# Fitting a minibinder to a flavodoxin-like domain

How can one small protein satisfy both an oily surface and a set of polar loops? Our target, an archaeal flavodoxin-like domain-containing protein, presents isoleucine, methionine and leucine among charged side chains, next to loops rich in serine. A binder has to cover the nonpolar atoms while making up for the hydrogen bonds that polar groups lose when water leaves.

Target sequence: MKILVTYFSQSGNTEKIANSIYEGCQGEDVDIKSVKEVNFSTLNECELVFLGSGIYASRVNKSLSDLLKNVSELPSKFAFFCTHSSLDSYKDGFRVVKRKIGDSLKINAEFDCCGENIGIPEAIRKRMLDRLPPNKRKEGEKHQKWLKGRPNEEDLLNAKKFAQSILQNL

Starting three-helix minibinder: MSEEELKENEKFKEKVKEVLRKYYKDEKTVKEVEEVADEFFEAFRKNNSGFFLEFLRFMLGES

Predicted complex (target, then binder):
Amino acid sequence: MKILVTYFSQSGNTEKIANSIYEGCQGEDVDIKSVKEVNFSTLNECELVFLGSGIYASRVNKSLSDLLKNVSELPSKFAFFCTHSSLDSYKDGFRVVKRKIGDSLKINAEFDCCGENIGIPEAIRKRMLDRLPPNKRKEGEKHQKWLKGRPNEEDLLNAKKFAQSILQNL
Amino acid sequence: MSEEELKENEKFKEKVKEVLRKYYKDEKTVKEVEEVADEFFEAFRKNNSGFFLEFLRFMLGES
Repeated sequence: MKILVTYFSQSGNTEKIANSIYEGCQGEDVDIKSVKEVNFSTLNECELVFLGSGIYASRVNKSLSDLLKNVSELPSKFAFFCTHSSLDSYKDGFRVVKRKIGDSLKINAEFDCCGENIGIPEAIRKRMLDRLPPNKRKEGEKHQKWLKGRPNEEDLLNAKKFAQSILQNL
Repeated sequence: MSEEELKENEKFKEKVKEVLRKYYKDEKTVKEVEEVADEFFEAFRKNNSGFFLEFLRFMLGES
């Protein structure tokens, strides 16, 4: 089976997950590329695409939709993955992408993982938290603790298992 | 940063400042803490807004 793992990643969090998904596809004809490096001939040749992004303004990056727009014939099997820092707002992140694929979509599995805000210096995050009212500071500190070190080893293992499960159920 | 992301950035920055203005009563202190907020949002802008809005939603207590 010809498989593509492709993603948009700013801070590296989604890239880590993509690498684990790629490892979960060992034994298949699998390639991994940033979405910026994918051309439409590569996409046309794939039977299964793992498509991933961080969540930005409750949506995945526009480059995912742009990739799909430039292809005359889409694969029928997509599995999606994202990294986020929310409890709930990530759940609709692939709506535009899925609408672009339309009724031809035959596999529609999603993986999500929280990720630390690595791109923002910890000192700056702390200074902002320290100035918030006590109840908001406590919530912010709890949230930062929840994100700390994510994706972690368990998250990466779960991403690999996600890929293996998709392949077992084809 | 997209135009939509920039608008959301400014929107959340103003919401954080509103929270700070309600909590701090001294004008000098309000100005100082608003400058901390400006630095924080500039850091988001410089380092890309990946997880930016979700973190702000949590900080603002959207519930």

All structures here are computed, and the effects on binding are estimates that no experiment has tested. Every mutation is in the binder, and each variant is compared with its parent, the best design up to that point.

## The turn between helices 2 and 3 and its flanks

Asn47, ending helix 2, rests on target Gly119, while Gly50, opening helix 3, grazes target Gln10, Ile55 and Tyr56. Would dropping Asn47Glu+Gly50Ala mean missing a better binder?

Prediction: No, drop it; binding declines sharply. The variant has no reliable bound pose. The turn may tolerate added charge or bulk poorly, but we cannot separate the two mutations.

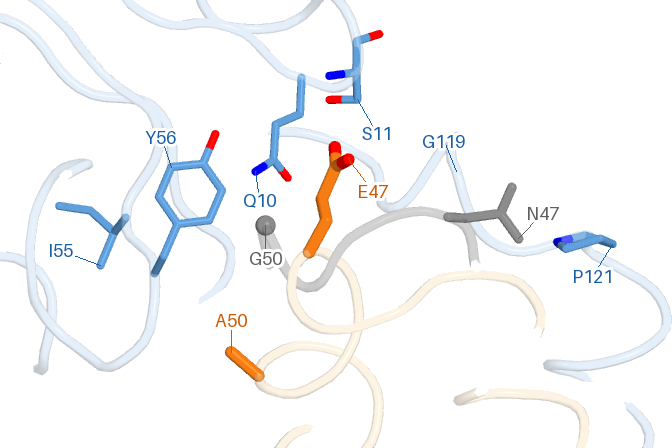
Asn47Glu+Gly50Ala laid onto the parent's pose, with old side chains gray, new ones orange, and target residues, including Gln10, Tyr56 and Gly119, blue. Dashes in these pictures mark polar contacts in a single prediction; the discussion ignores those that don't recur across predictions.

Phe52, in helix 3, has no consistent contact with the target. Is Phe52Glu positive, negative or null for affinity?

Prediction: Null, most likely. The glutamate lies against target Asn117 and Ile120, where the cost of partly burying a charge may cancel any gain. The parent stays.

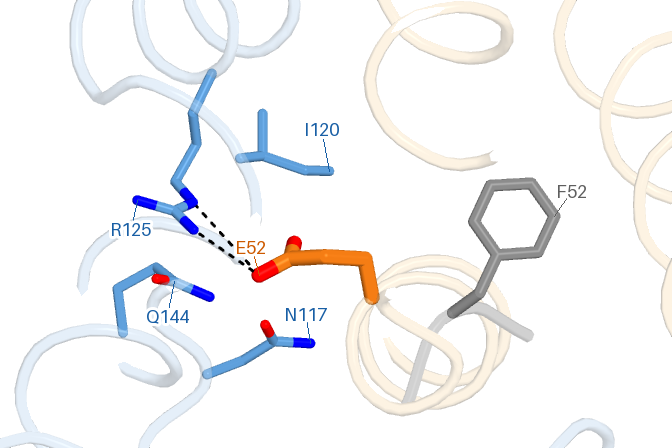
Phe52Glu with target Asn117, Ile120, Arg125 and Gln144.

Phe40, in helix 2, covers target Ile124, Arg125 and Met128, and Asn47 meets target Gly119. Does Phe40Leu+Asn47Gln make a weaker binder?

Prediction: Yes, a much weaker one. No convincing complex emerges. Both mutations preserve chemical class, which suggests that shape matters at one or both positions.

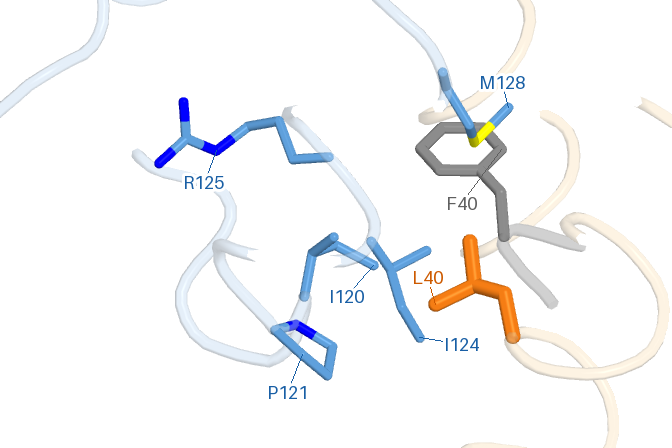
Phe40Leu with target Ile120, Ile124, Arg125 and Met128.

Asn48, in the turn, touches target Gln10, which binder Gly50 also brushes. Suppose we discard Asn48Thr+Gly50Trp: do we lose a better binder?

Prediction: No, binding falls steeply. The binder's placement becomes uncertain. Tryptophan could crowd a spot suited to glycine, though losing Asn48 may also matter.

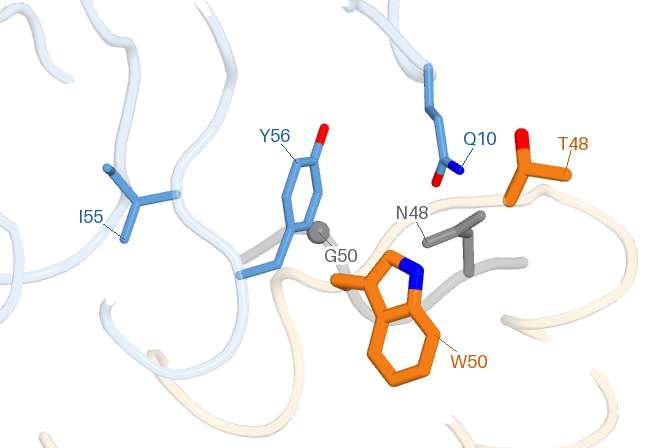
Asn48Thr+Gly50Trp with target Gln10, Ile55 and Tyr56.

Phe51, in helix 3, lies against target Thr83, His84, Ser85, Gly115 and Asn117, and its backbone hydrogen-bonds to that serine. Asn47 sits on target Gly119. How would you rate Asn47Tyr+Phe51Asp for affinity?

Prediction: Strongly negative, most likely. There is no dependable pose to inspect. A short carboxylate may replace the ring poorly, but the tyrosine could equally be responsible.

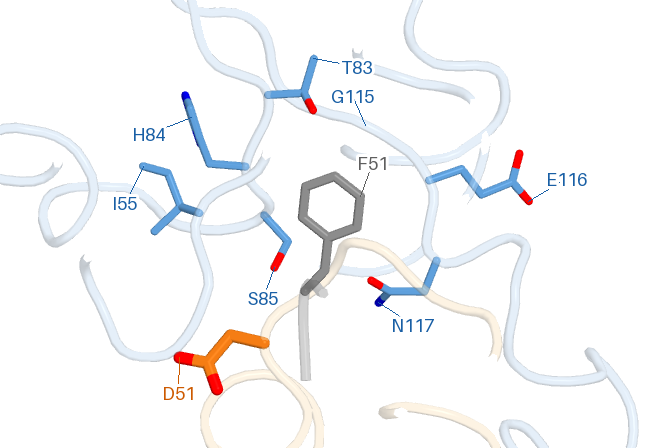
Phe51Asp laid onto the parent's pose, with target Thr83, His84, Ser85 and Asn117.

## Hydrogen bonds and binder loops

Glu54, in helix 3, hydrogen-bonds to target Ser89. Can you tell whether Glu54Thr weakens binding?

Prediction: Yes, severely. The model cannot place this variant with confidence. Threonine is probably too short to reach the serine, and its branched side chain is less suited to a helix.

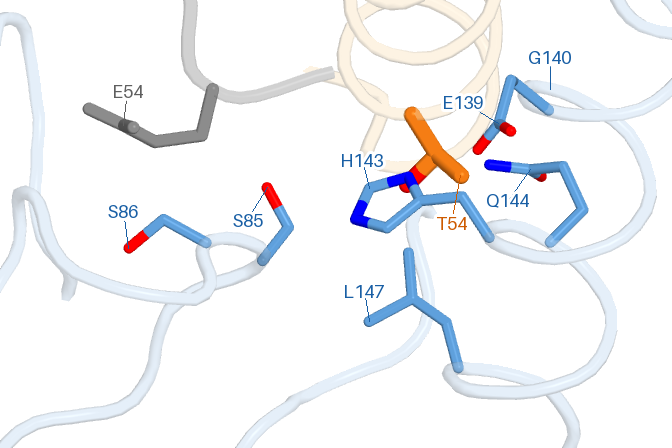
Glu54Thr laid onto the parent's pose, with target Ser85, Ser86, His143 and Gln144.

Tyr24, in the loop after helix 1, hydrogen-bonds to the backbone of target Arg131. Would leaving out Tyr24Thr cost us a better binder?

Prediction: No, leave it out; it binds far less well. No clear pose remains. Threonine also has a hydroxyl, but presumably cannot deliver it across the distance that the ring spans.

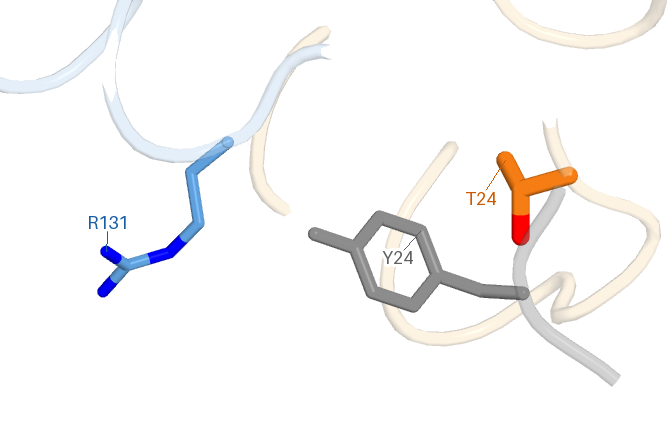
Tyr24Thr laid onto the parent's pose, with target Arg131.

Ser49, in the turn before helix 3, only skims target Gln10. Is Ser49Leu positive, negative or null?

Prediction: Most likely negative, by a wide margin. The binding mode is left unresolved. So faint a contact does not explain this; perhaps the turn itself needs a small or polar residue.

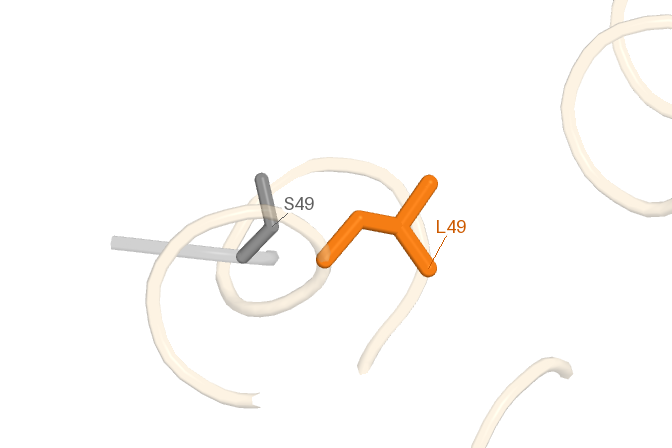
Ser49Leu, with no target residue close enough to be drawn.

## Helix 3 and its neighbors

Phe44, in helix 2, leans on target Ile120, and Met59, in helix 3, on target Leu132. Does Phe44Val+Met59Leu weaken the binder?

Prediction: Not weaker; stronger, in fact, and this becomes the parent. Val44 still meets target Ile120. Leu59 settles against target Lys136, Glu139 and Gly140, with a backbone hydrogen bond to the lysine. Binder Glu5 and Glu54 also gain contact with target Tyr56, and binder Phe55 with target Ser85. Helix 3 may sit better, though neither mutation can take sole credit.

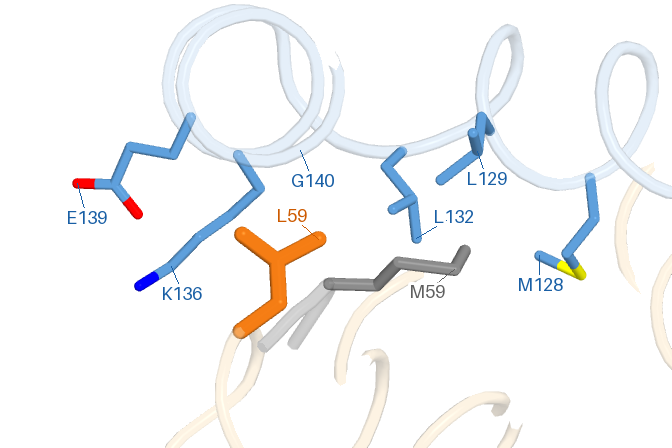
Met59Leu with target Leu132, Lys136, Glu139 and Gly140.

In this parent, Phe51 touches target Tyr56 as well as its earlier partners. If we pass over Phe51Glu, are we passing over an improvement?

Prediction: No, it binds about the same, so the parent stays. Glu51 hydrogen-bonds to target Ser11 and keeps the Tyr56 contact and the backbone bond to Ser85. Much of the ring's packing disappears, and binder Glu5 and Glu54 leave target Tyr56, so the trade appears even.

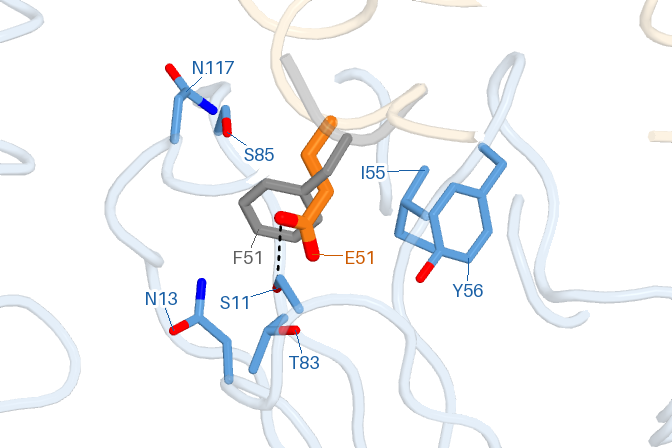
Phe51Glu with target Ser11, Tyr56, Ser85 and Asn117.

Near the Phe51 ring, Glu54 now contacts target Ile55, Tyr56 and Ala57, and hydrogen-bonds to target Ser89 and the backbone of Ala57 and Ser58. What sign would you give Phe51Tyr+Glu54Met for affinity?

Prediction: Negative, most likely. Tyr51 retains much of the packing and adds a hydrogen bond to target Thr83, while Met54 merely rests on target Ser58 and Ser86. Losing the glutamate's hydrogen bonds is a plausible cause, consistent with Glu54Thr, although the tyrosine may contribute.

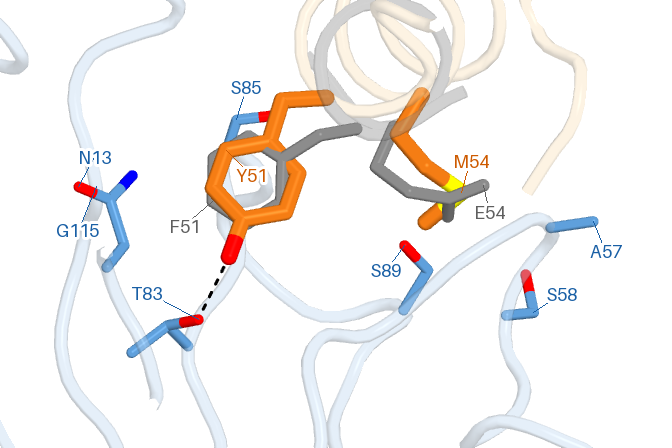
Phe51Tyr+Glu54Met with target Ala57, Ser58, Thr83 and Ser89.

## Along helices 1 and 2

Tyr23, in helix 1, lies across target Pro133 and Pro134. Is the Tyr23Arg variant a weaker binder?

Prediction: Yes, weaker. Arginine hydrogen-bonds to the backbone of target Arg131 and Leu132 and touches Leu132 and Pro133, but gives up Pro134. Binder Leu20 gains contacts while Glu5 and Ala37 lose them. Aromatic rings fit well against proline, and the new hydrogen bonds probably cannot repay that loss.

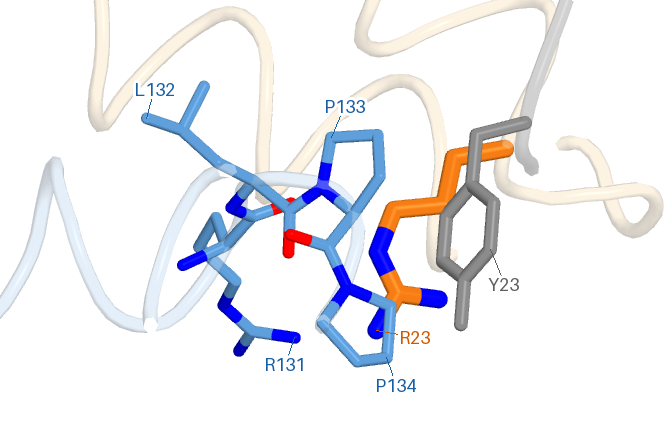
Tyr23Arg with target Arg131, Leu132, Pro133 and Pro134.

Phe40 now covers target Ile120, Ile124 and Met128. Would striking Phe40Gly from the panel mean missing a better binder?

Prediction: No, strike it; binding is far poorer. No trustworthy pose is found. Glycine removes all side-chain packing and probably loosens helix 2.

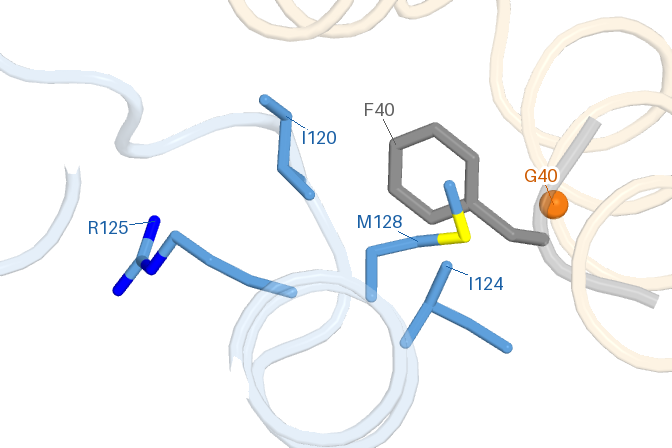
Phe40Gly with target Ile120, Ile124, Arg125 and Met128.

Ala43, a turn further along helix 2, touches target Ile124. Would you call Ala43Val positive, negative or null?

Prediction: Null, most likely, and it is not carried forward. Valine keeps the same partner. Binder Leu20 and Phe58 gain contact with target Leu132 and His143, respectively, but binder Phe40 loses target Ile124. The packing seems simply to be redistributed.

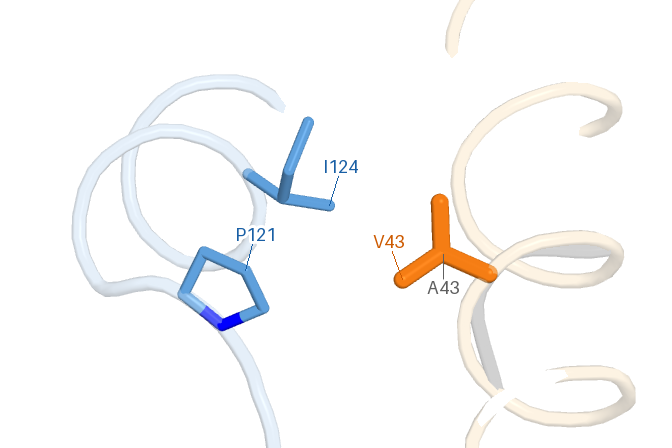
Ala43Val with target Pro121 and Ile124.

Asn9, in helix 1, makes no lasting contact with the target. Does Asn9Leu reduce binding?

Prediction: Not weaker, just equivalent, so Asn9 stays. Leucine finds no steady partner either. A few contacts shift elsewhere, but this position probably lies too far from the interface to matter much.

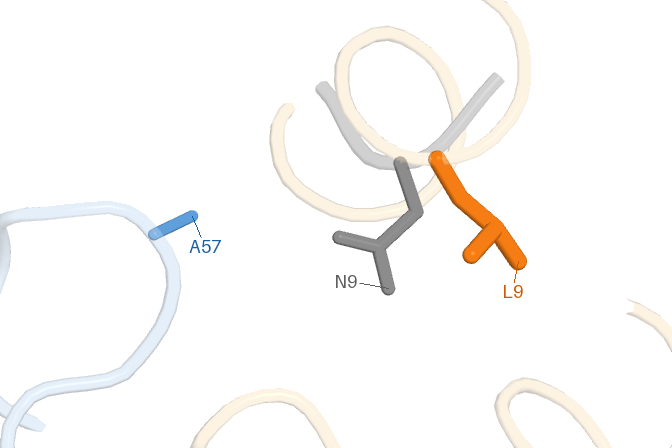
Asn9Leu with target Ala57.

The parent's Phe40 still spans target Ile120, Ile124 and Met128. Would dropping Phe40Ala mean missing a better binder?

Prediction: Yes, keep it; it binds better and becomes the parent. Ala40 touches only target Met128. Binder Val36 joins it there, binder Leu20 reaches target Leu132, and binder Glu5 trades target Tyr56 for a hydrogen bond to Asn61. Binder Ala37 and Val44 lose contacts. Alanine may let the helix settle more comfortably while, unlike glycine, keeping it stable. Leucine is no clean comparison, because it comes paired with Asn47Gln.

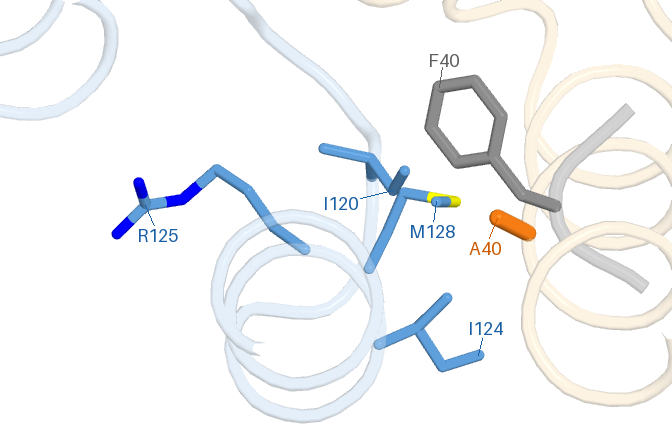
Phe40Ala with target Ile120, Ile124, Arg125 and Met128.

## The target's polar loops and the rim

Phe51 now sits among target Asn13, Gly54, Tyr56, Thr83, His84, Ser85 and Gly115. How would you rate Phe51Glu in this parent?

Prediction: Positive, most likely, making this the new parent. Glu51 again hydrogen-bonds to target Ser11 and touches Tyr56, but its backbone now bonds to target Asn117. Binder Glu54 leaves target Tyr56 and gains a hydrogen bond to Ser86. The same mutation is neutral alongside Phe40, so Ala40 may permit a seating that better suits this polar network.

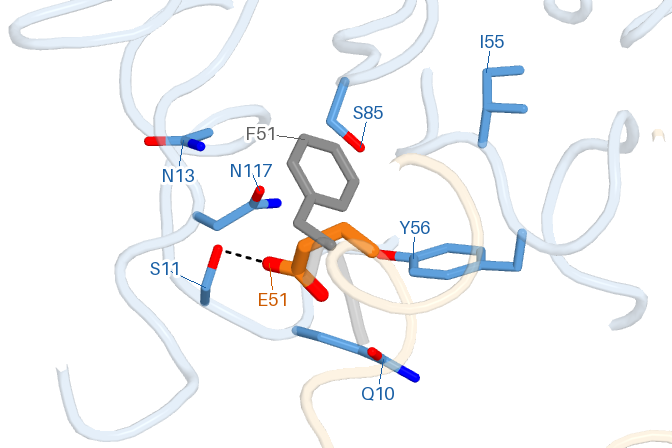
Phe51Glu with target Gln10, Ser11, Tyr56 and Asn117.

Glu5, in helix 1, now only brushes target Asn61, and Glu32, in helix 2, grazes target Arg131. Does Glu5Leu+Glu32Trp make a weaker binder?

Prediction: Yes, far weaker. Leu5 reaches target Tyr56, but Trp32 still hardly meets the arginine. The pose shifts, and binder Phe58 loses target Asp88. New nonpolar surface or lost negative charge may disturb the fit; we cannot say which mutation dominates.

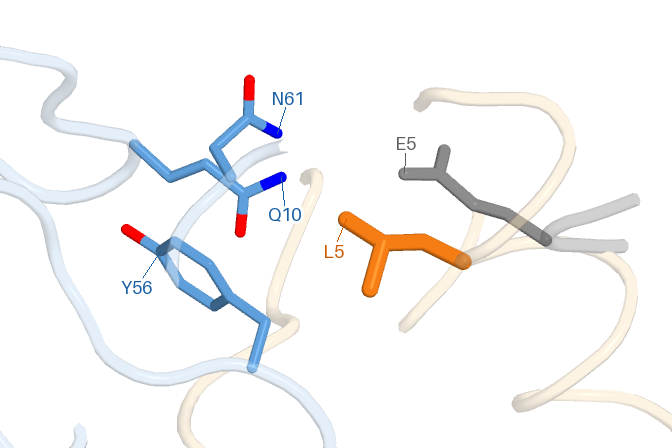
Glu5Leu with target Gln10, Tyr56 and Asn61.

Asn47, at the end of helix 2, now makes only glancing contact with target Gly119 and Pro121. Would setting Asn47Met aside cost us a better binder?

Prediction: No, binding drops greatly. The variant has no well-defined pose. Every variant that replaces Asn47 fares badly, and this one isolates the position. Its slight contacts offer little explanation, but asparagine often helps terminate a helix and may shape the turn here.

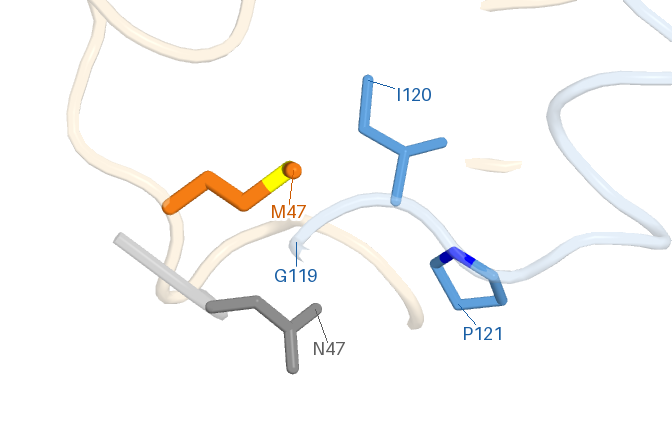
Asn47Met with target Gly119, Ile120 and Pro121.

## The whole interface

The best design carries Phe40Ala+Phe44Val+Phe51Glu+Met59Leu and is predicted to bind far better than the start.

Its sequence: MSEEELKENEKFKEKVKEVLRKYYKDEKTVKEVEEVADEAFEAVRKNNSGEFLEFLRFLLGES

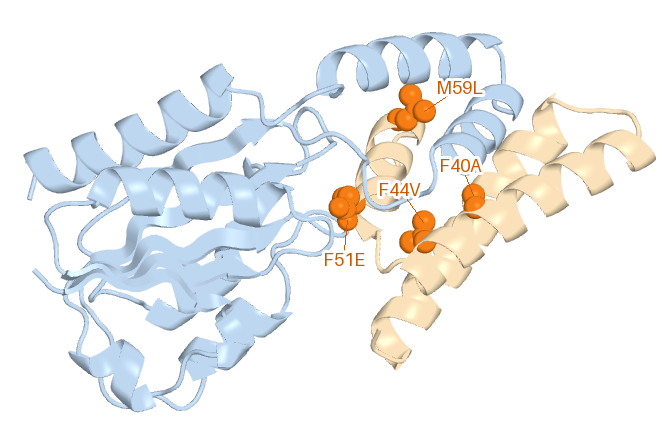
The final complex, with the target pale blue, the binder pale orange, and side chains that differ from the start as orange spheres.

What does this target want from a binder? Along its stretch from Ile124 to Pro134, the predictions favor a nonpolar face with well-placed tyrosines: binder Tyr23 over the prolines, Tyr24 reaching the backbone of target Arg131, and a small, helix-forming Ala40 against target Met128. Binder Val19, Leu20, Val33, Val36 and Ala37 complete that face, and Glu39 forms a salt bridge with target Arg127, though no variant tests these positions.

At the polar loops, the predictions favor hydrogen-bond acceptors with reach: binder Glu54 for target Ser86 and Ser89 and, once Ala40 is present, binder Glu51 for target Ser11. Helix 3 also supplies packing through Phe52, Phe55, Phe58 and Leu59, the leucine being favored together with Val44.

The predictions also favor leaving the binder's turn from Asn47 to Gly50 intact. They argue against extra bulk there, glycine at 40, arginine at 23, loss of the hydrogen bonds at 24 and 54, and making positions 5 and 32 hydrophobic together.